The target is the tRNA threonylcarbamoyladenosine biosynthesis protein TsaE, from the Patescibacteria group.

Target sequence: MKSLEITTSSAKETQKFACLFAKELLKSSLNRKGAFVVALEGNLGGGKTTFAQGFARGLGVREKVLSPTFVILKSFKLHSPAGGSCFKKLVHIDAYRLKSARELRSLGWQDILKDKDTIVLVEWADRVQRALPPAYIRISFEFLNEHERRIIIEHAH

Starting binder sequence: EEEEEEEEEEEEEVADLRERLERLERRIERAESGGRRLRVVLRLPDKNVFSKQELKILRLLFNAAIRFFLVVLEEVEREREEEEEEEEEEE

Every structure and binding outcome described here comes from prediction rather than measurement.

The first trial makes the binder substitutions L44Y, F50H and N63V. The variant's predicted affinity for the target is maintained. In a binder loop, Y44 rests against target K2, whereas L44 only grazed target S3 and L4. H50 takes over the contact of F50 with K2, and V63, in the binder's second helix, meets target E24 as N63 did. These positions appear tolerant, and the starting design remains the parent sequence.

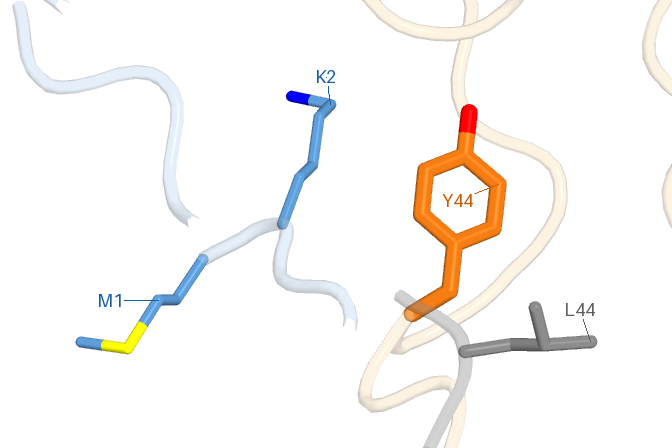
L44Y beside target M1 and K2, with the old binder laid onto the new pose, the old side chain gray, the new one orange and target residues blue. In every panel, a dashed line is a polar contact in that particular model; only those that persist from model to model count as bonds in the text.

The second trial introduces R39L, R43N and N63R. With these included, the binder is expected to outbind the parent sequence. On the binder's strand, L39 remains at the fringe of the interface, while N43 forms a backbone hydrogen bond with target S3 that R43 lacked. R63 adds a salt bridge to target E24, although it also nears the like charge of target K27. Binder L44 reaches target K2, and binder K56 loses its hydrogen bond to the backbone of target S29. Strand pairing and charge pairing may both contribute, and all three substitutions are carried forward.

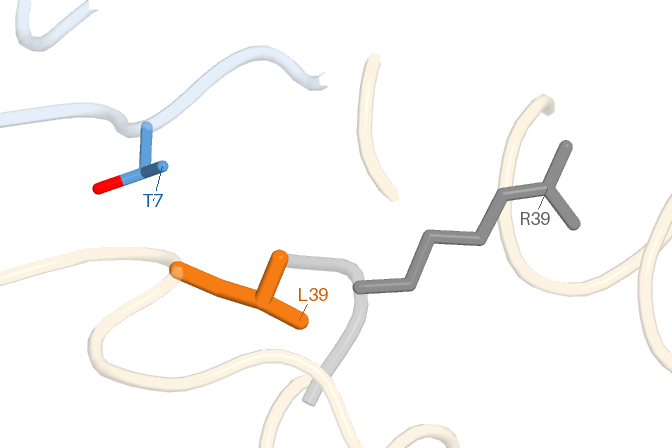
R39L near target T7, with the old binder laid onto the new pose.

The third trial combines Q53N, E54D, F62M and A64D, all in the second helix. Against the parent sequence, the variant likely loses on binding by a wide margin. No reliable complex is modelled, so only the former contacts offer clues. Q53 and F62 were marginal, but E54 paired with target K2, and A64 lay against target F21 and E24. An aspartate at 64 would press a negative charge against an aromatic ring and another acid, a plausible source of the loss. The parent sequence stands.

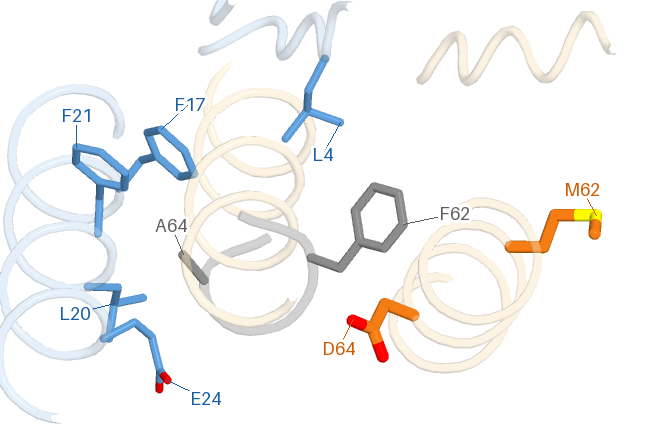
A64D and F62M with target L4, F17, L20, F21 and E24, the variant laid onto the earlier design's pose.

In the fourth trial, the substitutions are L38I, L39V, F62Y and R67L. Together they leave predicted affinity about unchanged. The first three alter residues that hardly meet the target. L67 keeps the contacts of R67 with target L20 and E24, giving up both a salt bridge to E24 and an unfavorable approach to target K27. Those electrostatic changes may offset each other, or new contacts from binder K56, A65 and F69 may compensate. The substitutions are not retained.

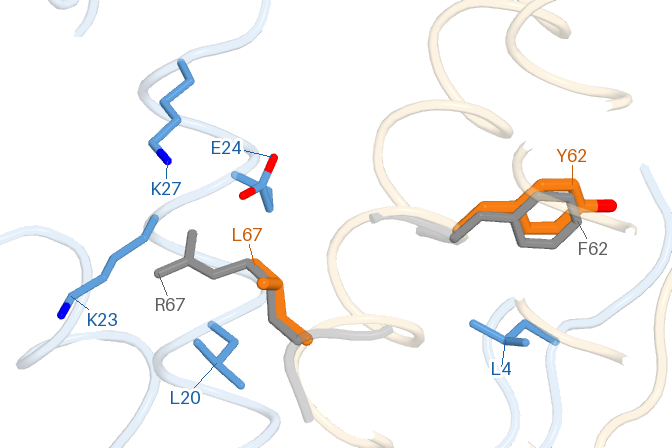
R67L and F62Y with target L4, L20, K23, E24 and K27.

The fifth trial tests Q53T, R67V and F68M, which seem to diminish predicted affinity sharply. The ring of F68 spanned target I6, T8, E13 and F17, bridging the target's strand and helix, whereas M68 holds only F17. V67 still reaches target L20 but loses E24 altogether. T53 gains target H155, and other contacts come and go. Thinner coverage by neighboring positions 67 and 68 may explain the decline, and the parent sequence is kept.

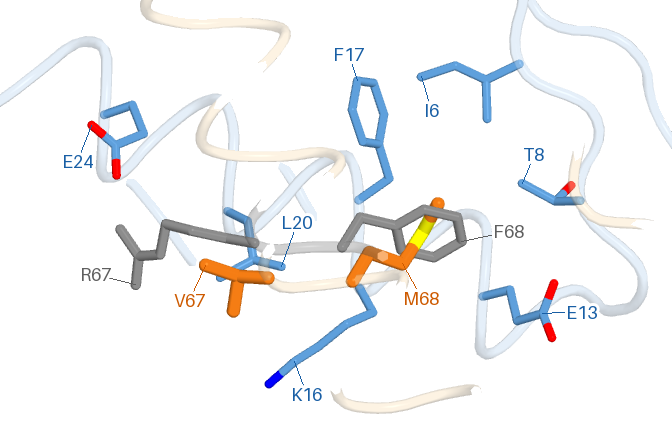
F68M and R67V with target I6, T8, E13, K16, F17, L20 and E24.

The sixth trial brings together Q53M, A64V, A65V and F68K. This variant of the binder loses much of its predicted affinity and has no dependable bound structure. K68 would put a charge where phenylalanine covered target I6 and F17. V64 adds bulk against target F21, and branched valines at both 64 and 65 suit a helix less well than alanines. Any of these could be responsible, and none of the substitutions is kept.

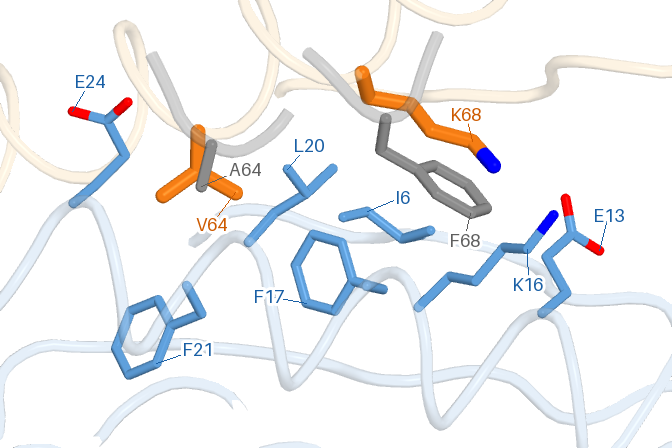
F68K and A64V with target I6, E13, K16, F17, L20, F21 and E24.

The seventh trial makes F50Y, L60I, A65L and F68L. The variant's predicted affinity for the target increases. A65 only brushed target L4, I6 and F17, but L65 settles against this hydrophobic patch. L68 covers less than F68, touching target K16 and F17, so position 65 appears to take over some of the ring's role. I60 keeps target F21, E24 and L25 and extends to the loop residues S28 and L30, while Y50 stays on target K2. Better hydrophobic filling is a reasonable explanation, though no single substitution can be credited. This variant becomes the parent sequence.

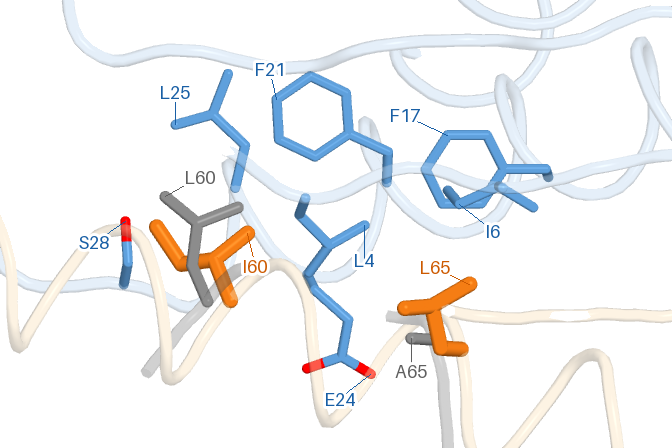
L60I and A65L with target L4, I6, F17, F21, E24, L25 and S28.

The eighth trial places methionine at three positions, through L38M, L39M and Q53M. With these included, the binder is predicted to track the parent sequence closely. Position 38 remains peripheral, and M53 leans on target H155 just as Q53 does. M39 preserves the hydrogen bond of L39 to target T7, which joins the two backbones and needs no particular side chain. The parent sequence is unchanged.

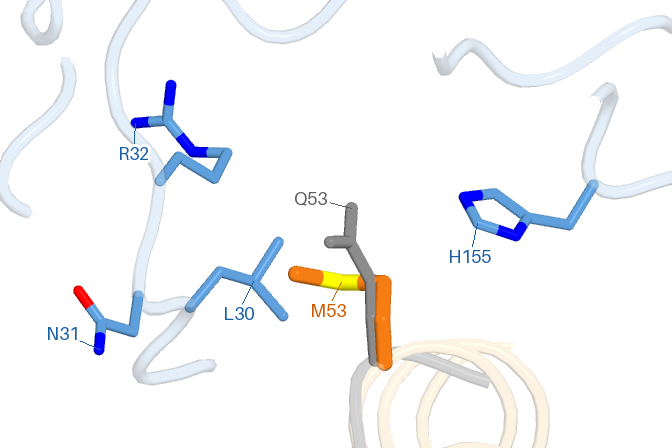
Q53M with target L30, N31, R32 and H155.

The ninth trial introduces L38N, A64Y and R67W. Against the parent sequence, the variant likely loses heavily on binding, and its placement on the target is uncertain. A64 sits against target L20 and F21, where a tyrosine ring probably cannot fit. W67 adds further bulk near L20 and removes the salt bridge to target E24. Crowding along the target's helix is a likelier cause than the peripheral change at 38. The variant is set aside.

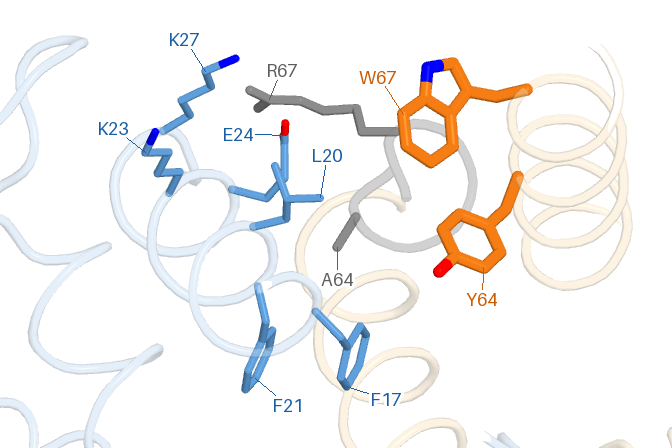
R67W and A64Y with target F17, L20, F21, K23, E24 and K27, the variant laid onto the earlier design's pose.

In the tenth trial, the substitutions are N43Q, I60R and A64W. Their effect is to lower predicted affinity greatly, leaving no trustworthy model of the complex. Tryptophan demands still more room at 64, and R60 brings a charge to a site lined by target F21, L25 and L30. Q43 may also disturb the hydrogen bonding of N43 with target S3. The parent sequence is retained.

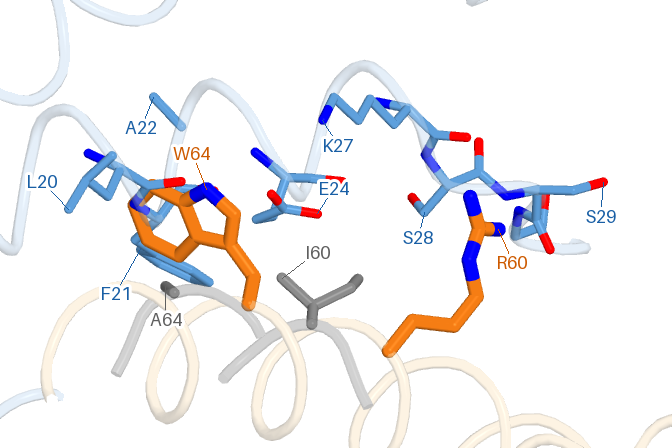
A64W and I60R with target L20, F21, A22, E24, K27, S28, S29 and L30, the variant laid onto the earlier design's pose.

The eleventh trial tests L42A, K56E, L61A and L68M, which seem to diminish predicted affinity. A42 nearly loses touch with target L4, and A61 keeps target F21 but falls short of L4 and I153. E56 still lies against target L30, while M68 actually broadens its reach to target E13 and L20. The loss therefore plausibly comes from hollowing out the hydrophobic packing around L4, which binder V40 also leaves. These substitutions are dropped.

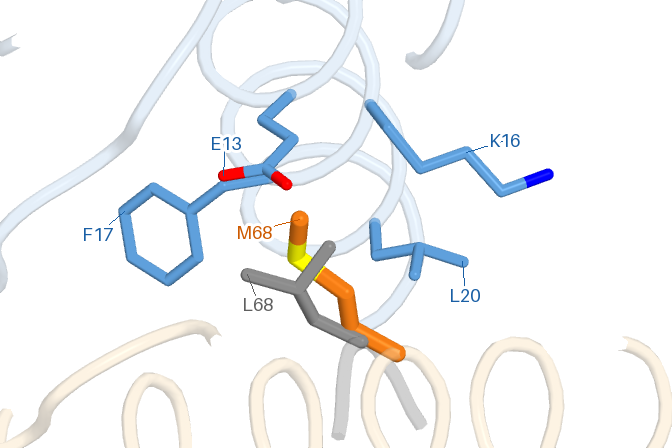
L68M with target E13, K16, F17 and L20.

The twelfth trial combines R36N, V41H, L61Y and A64Y. This variant of the binder suffers a large loss of predicted affinity, and no convincing bound arrangement emerges. R36, in a binder loop, supplied a hydrogen bond to target S9 and a salt bridge to target E13, and asparagine cannot replace that charge. V41 paired with target E5 through its backbone, and histidine is a weaker strand former. Tyrosines at 61 and 64 probably also crowd target F21. The parent sequence stays.

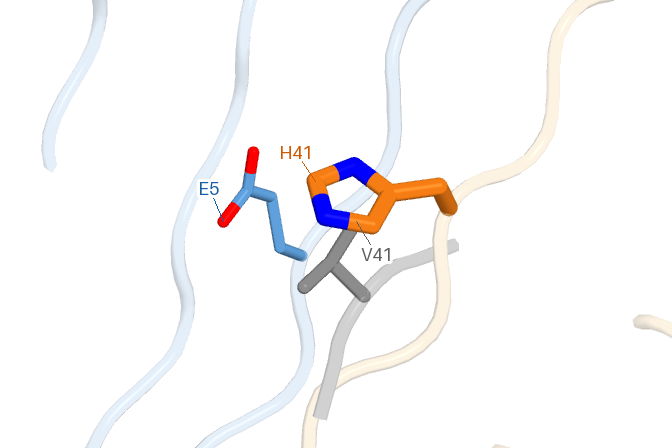
V41H beside target E5.

The thirteenth trial makes L38P, L44N, E54Y and E75R. The variant's predicted affinity for the target is maintained. P38 is peripheral, and N44 touches target K2 as L44 did. Y54 lies against target K2 and H155 but forfeits the salt bridge to K2, while R75 forms one with target E13 where E75 had no stable contact. Elsewhere, binder R37 pairs with target E148 near the like charge of R150, and binder L65 leaves target L4. Gains and losses appear to balance, and nothing is carried forward.

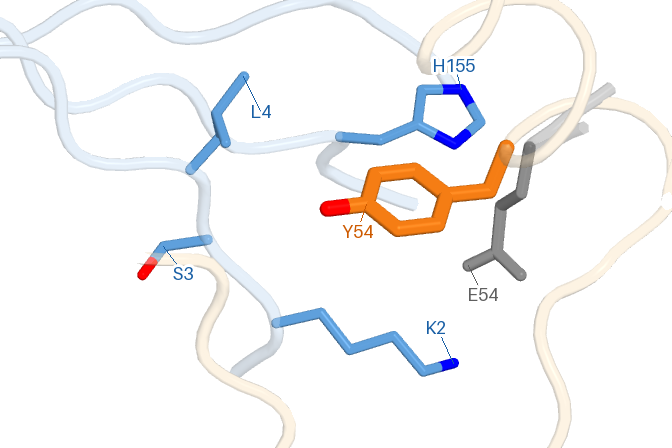
E54Y with target K2, S3, L4 and H155.

The fourteenth trial introduces R63Y, L65D and V71G. With these included, the binder is expected to underperform the parent sequence badly, and it cannot be placed reliably on the target. D65 would bury a carboxylate among target L4, I6 and F17, the most evident liability. Y63 replaces an arginine beside target E24, and glycine at the marginal position 71 may loosen the binder's helix. The variant is discarded.

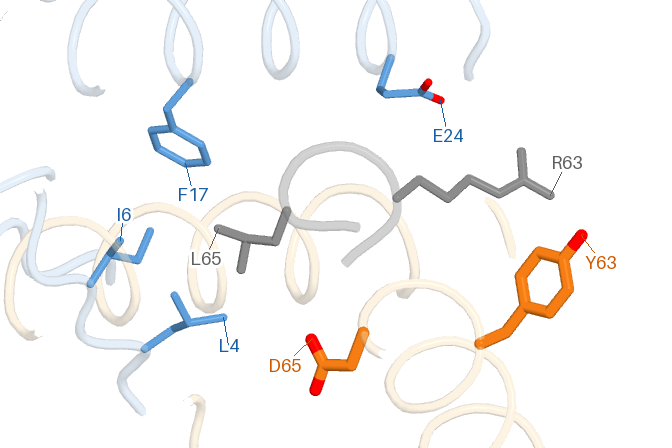
L65D and R63Y with target L4, I6, F17 and E24, the variant laid onto the earlier design's pose.

In the fifteenth trial, L39R and N43R restore two starting residues, alongside R63K. Against the parent sequence, the variant likely ties on binding. The backbone hydrogen bonds from 39 to target T7 and from 43 to target S3 both survive. R43 trades an additional hydrogen bond to S3 for a salt bridge to target E5, and K63 stays against target E24. The leucine and asparagine adopted in the second trial thus appear dispensable in this setting, though the parent sequence keeps them.

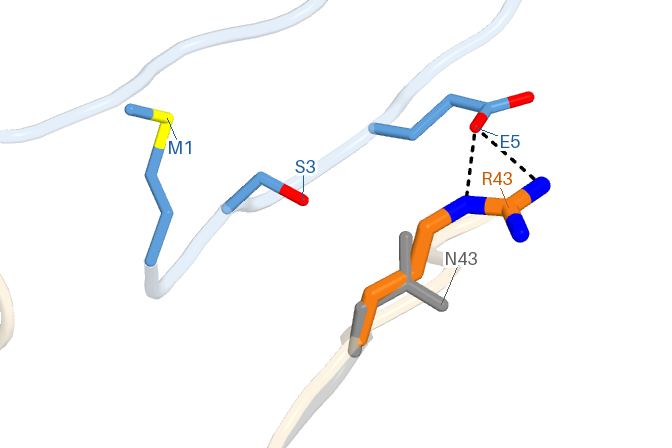
N43R with target M1, S3 and E5.

The sixteenth trial tests N43T, I57V and L68I. Their effect is to lower predicted affinity. T43 loses the hydrogen bonds to target S3, including the one between backbones. The shorter V57 keeps target I137 but exchanges F36 for H155, and I68 shifts from target F17 to L20 while staying on K16. Binder V40 also releases target L4. Weaker strand pairing and looser aromatic contacts may each contribute, and the substitutions are not adopted.

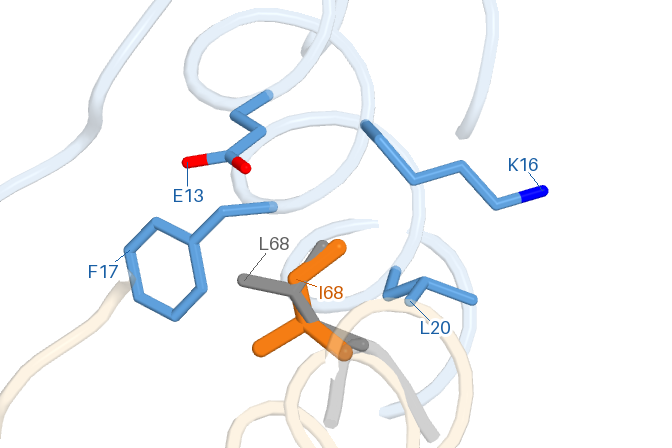
L68I with target E13, K16, F17 and L20.

The best design overall comes from the seventh trial. It carries R39L, R43N, F50Y, L60I, N63R, A65L and F68L, has a confidently modelled interface and is predicted to bind better than the starting design.

Final binder sequence: EEEEEEEEEEEEEVADLRERLERLERRIERAESGGRRLLVVLNLPDKNVYSKQELKILRILFRALIRLFLVVLEEVEREREEEEEEEEEEE

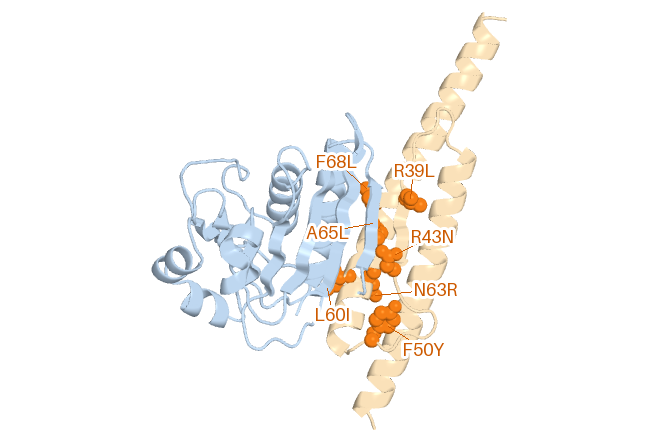
The final complex, with the target pale blue, the binder pale orange and the side chains that differ from the start as orange spheres.

The predictions favor a binder that pairs a strand with the target's N-terminal strand and lays a helix over the adjoining hydrophobic surface. Binder positions 39, 41 and 43 supply backbone hydrogen bonds to target T7, E5 and S3, and at 39 and 43 this pairing seems to matter more than any particular side chain. The hydrophobic center favors substantial aliphatic residues: L42, L61 and L65 around target L4, with L65 also reaching I6 and F17, L68 on F17, I60 against F21, L25 and L30, and I57 against F36 and I137.

Binder position 64, facing target L20 and F21, is best left as alanine, since every replacement accompanied a large predicted loss, although none was tested alone. The predictions also disfavor charges at 60, 65 and 68 and shortening of the leucines at 42 and 61. At the rim, binder R36, E54 and R67 complement target E13, K2 and E24, but the latter two salt bridges can be traded for other contacts. Positions 38, 44, 50 and 53 leave more room for variation.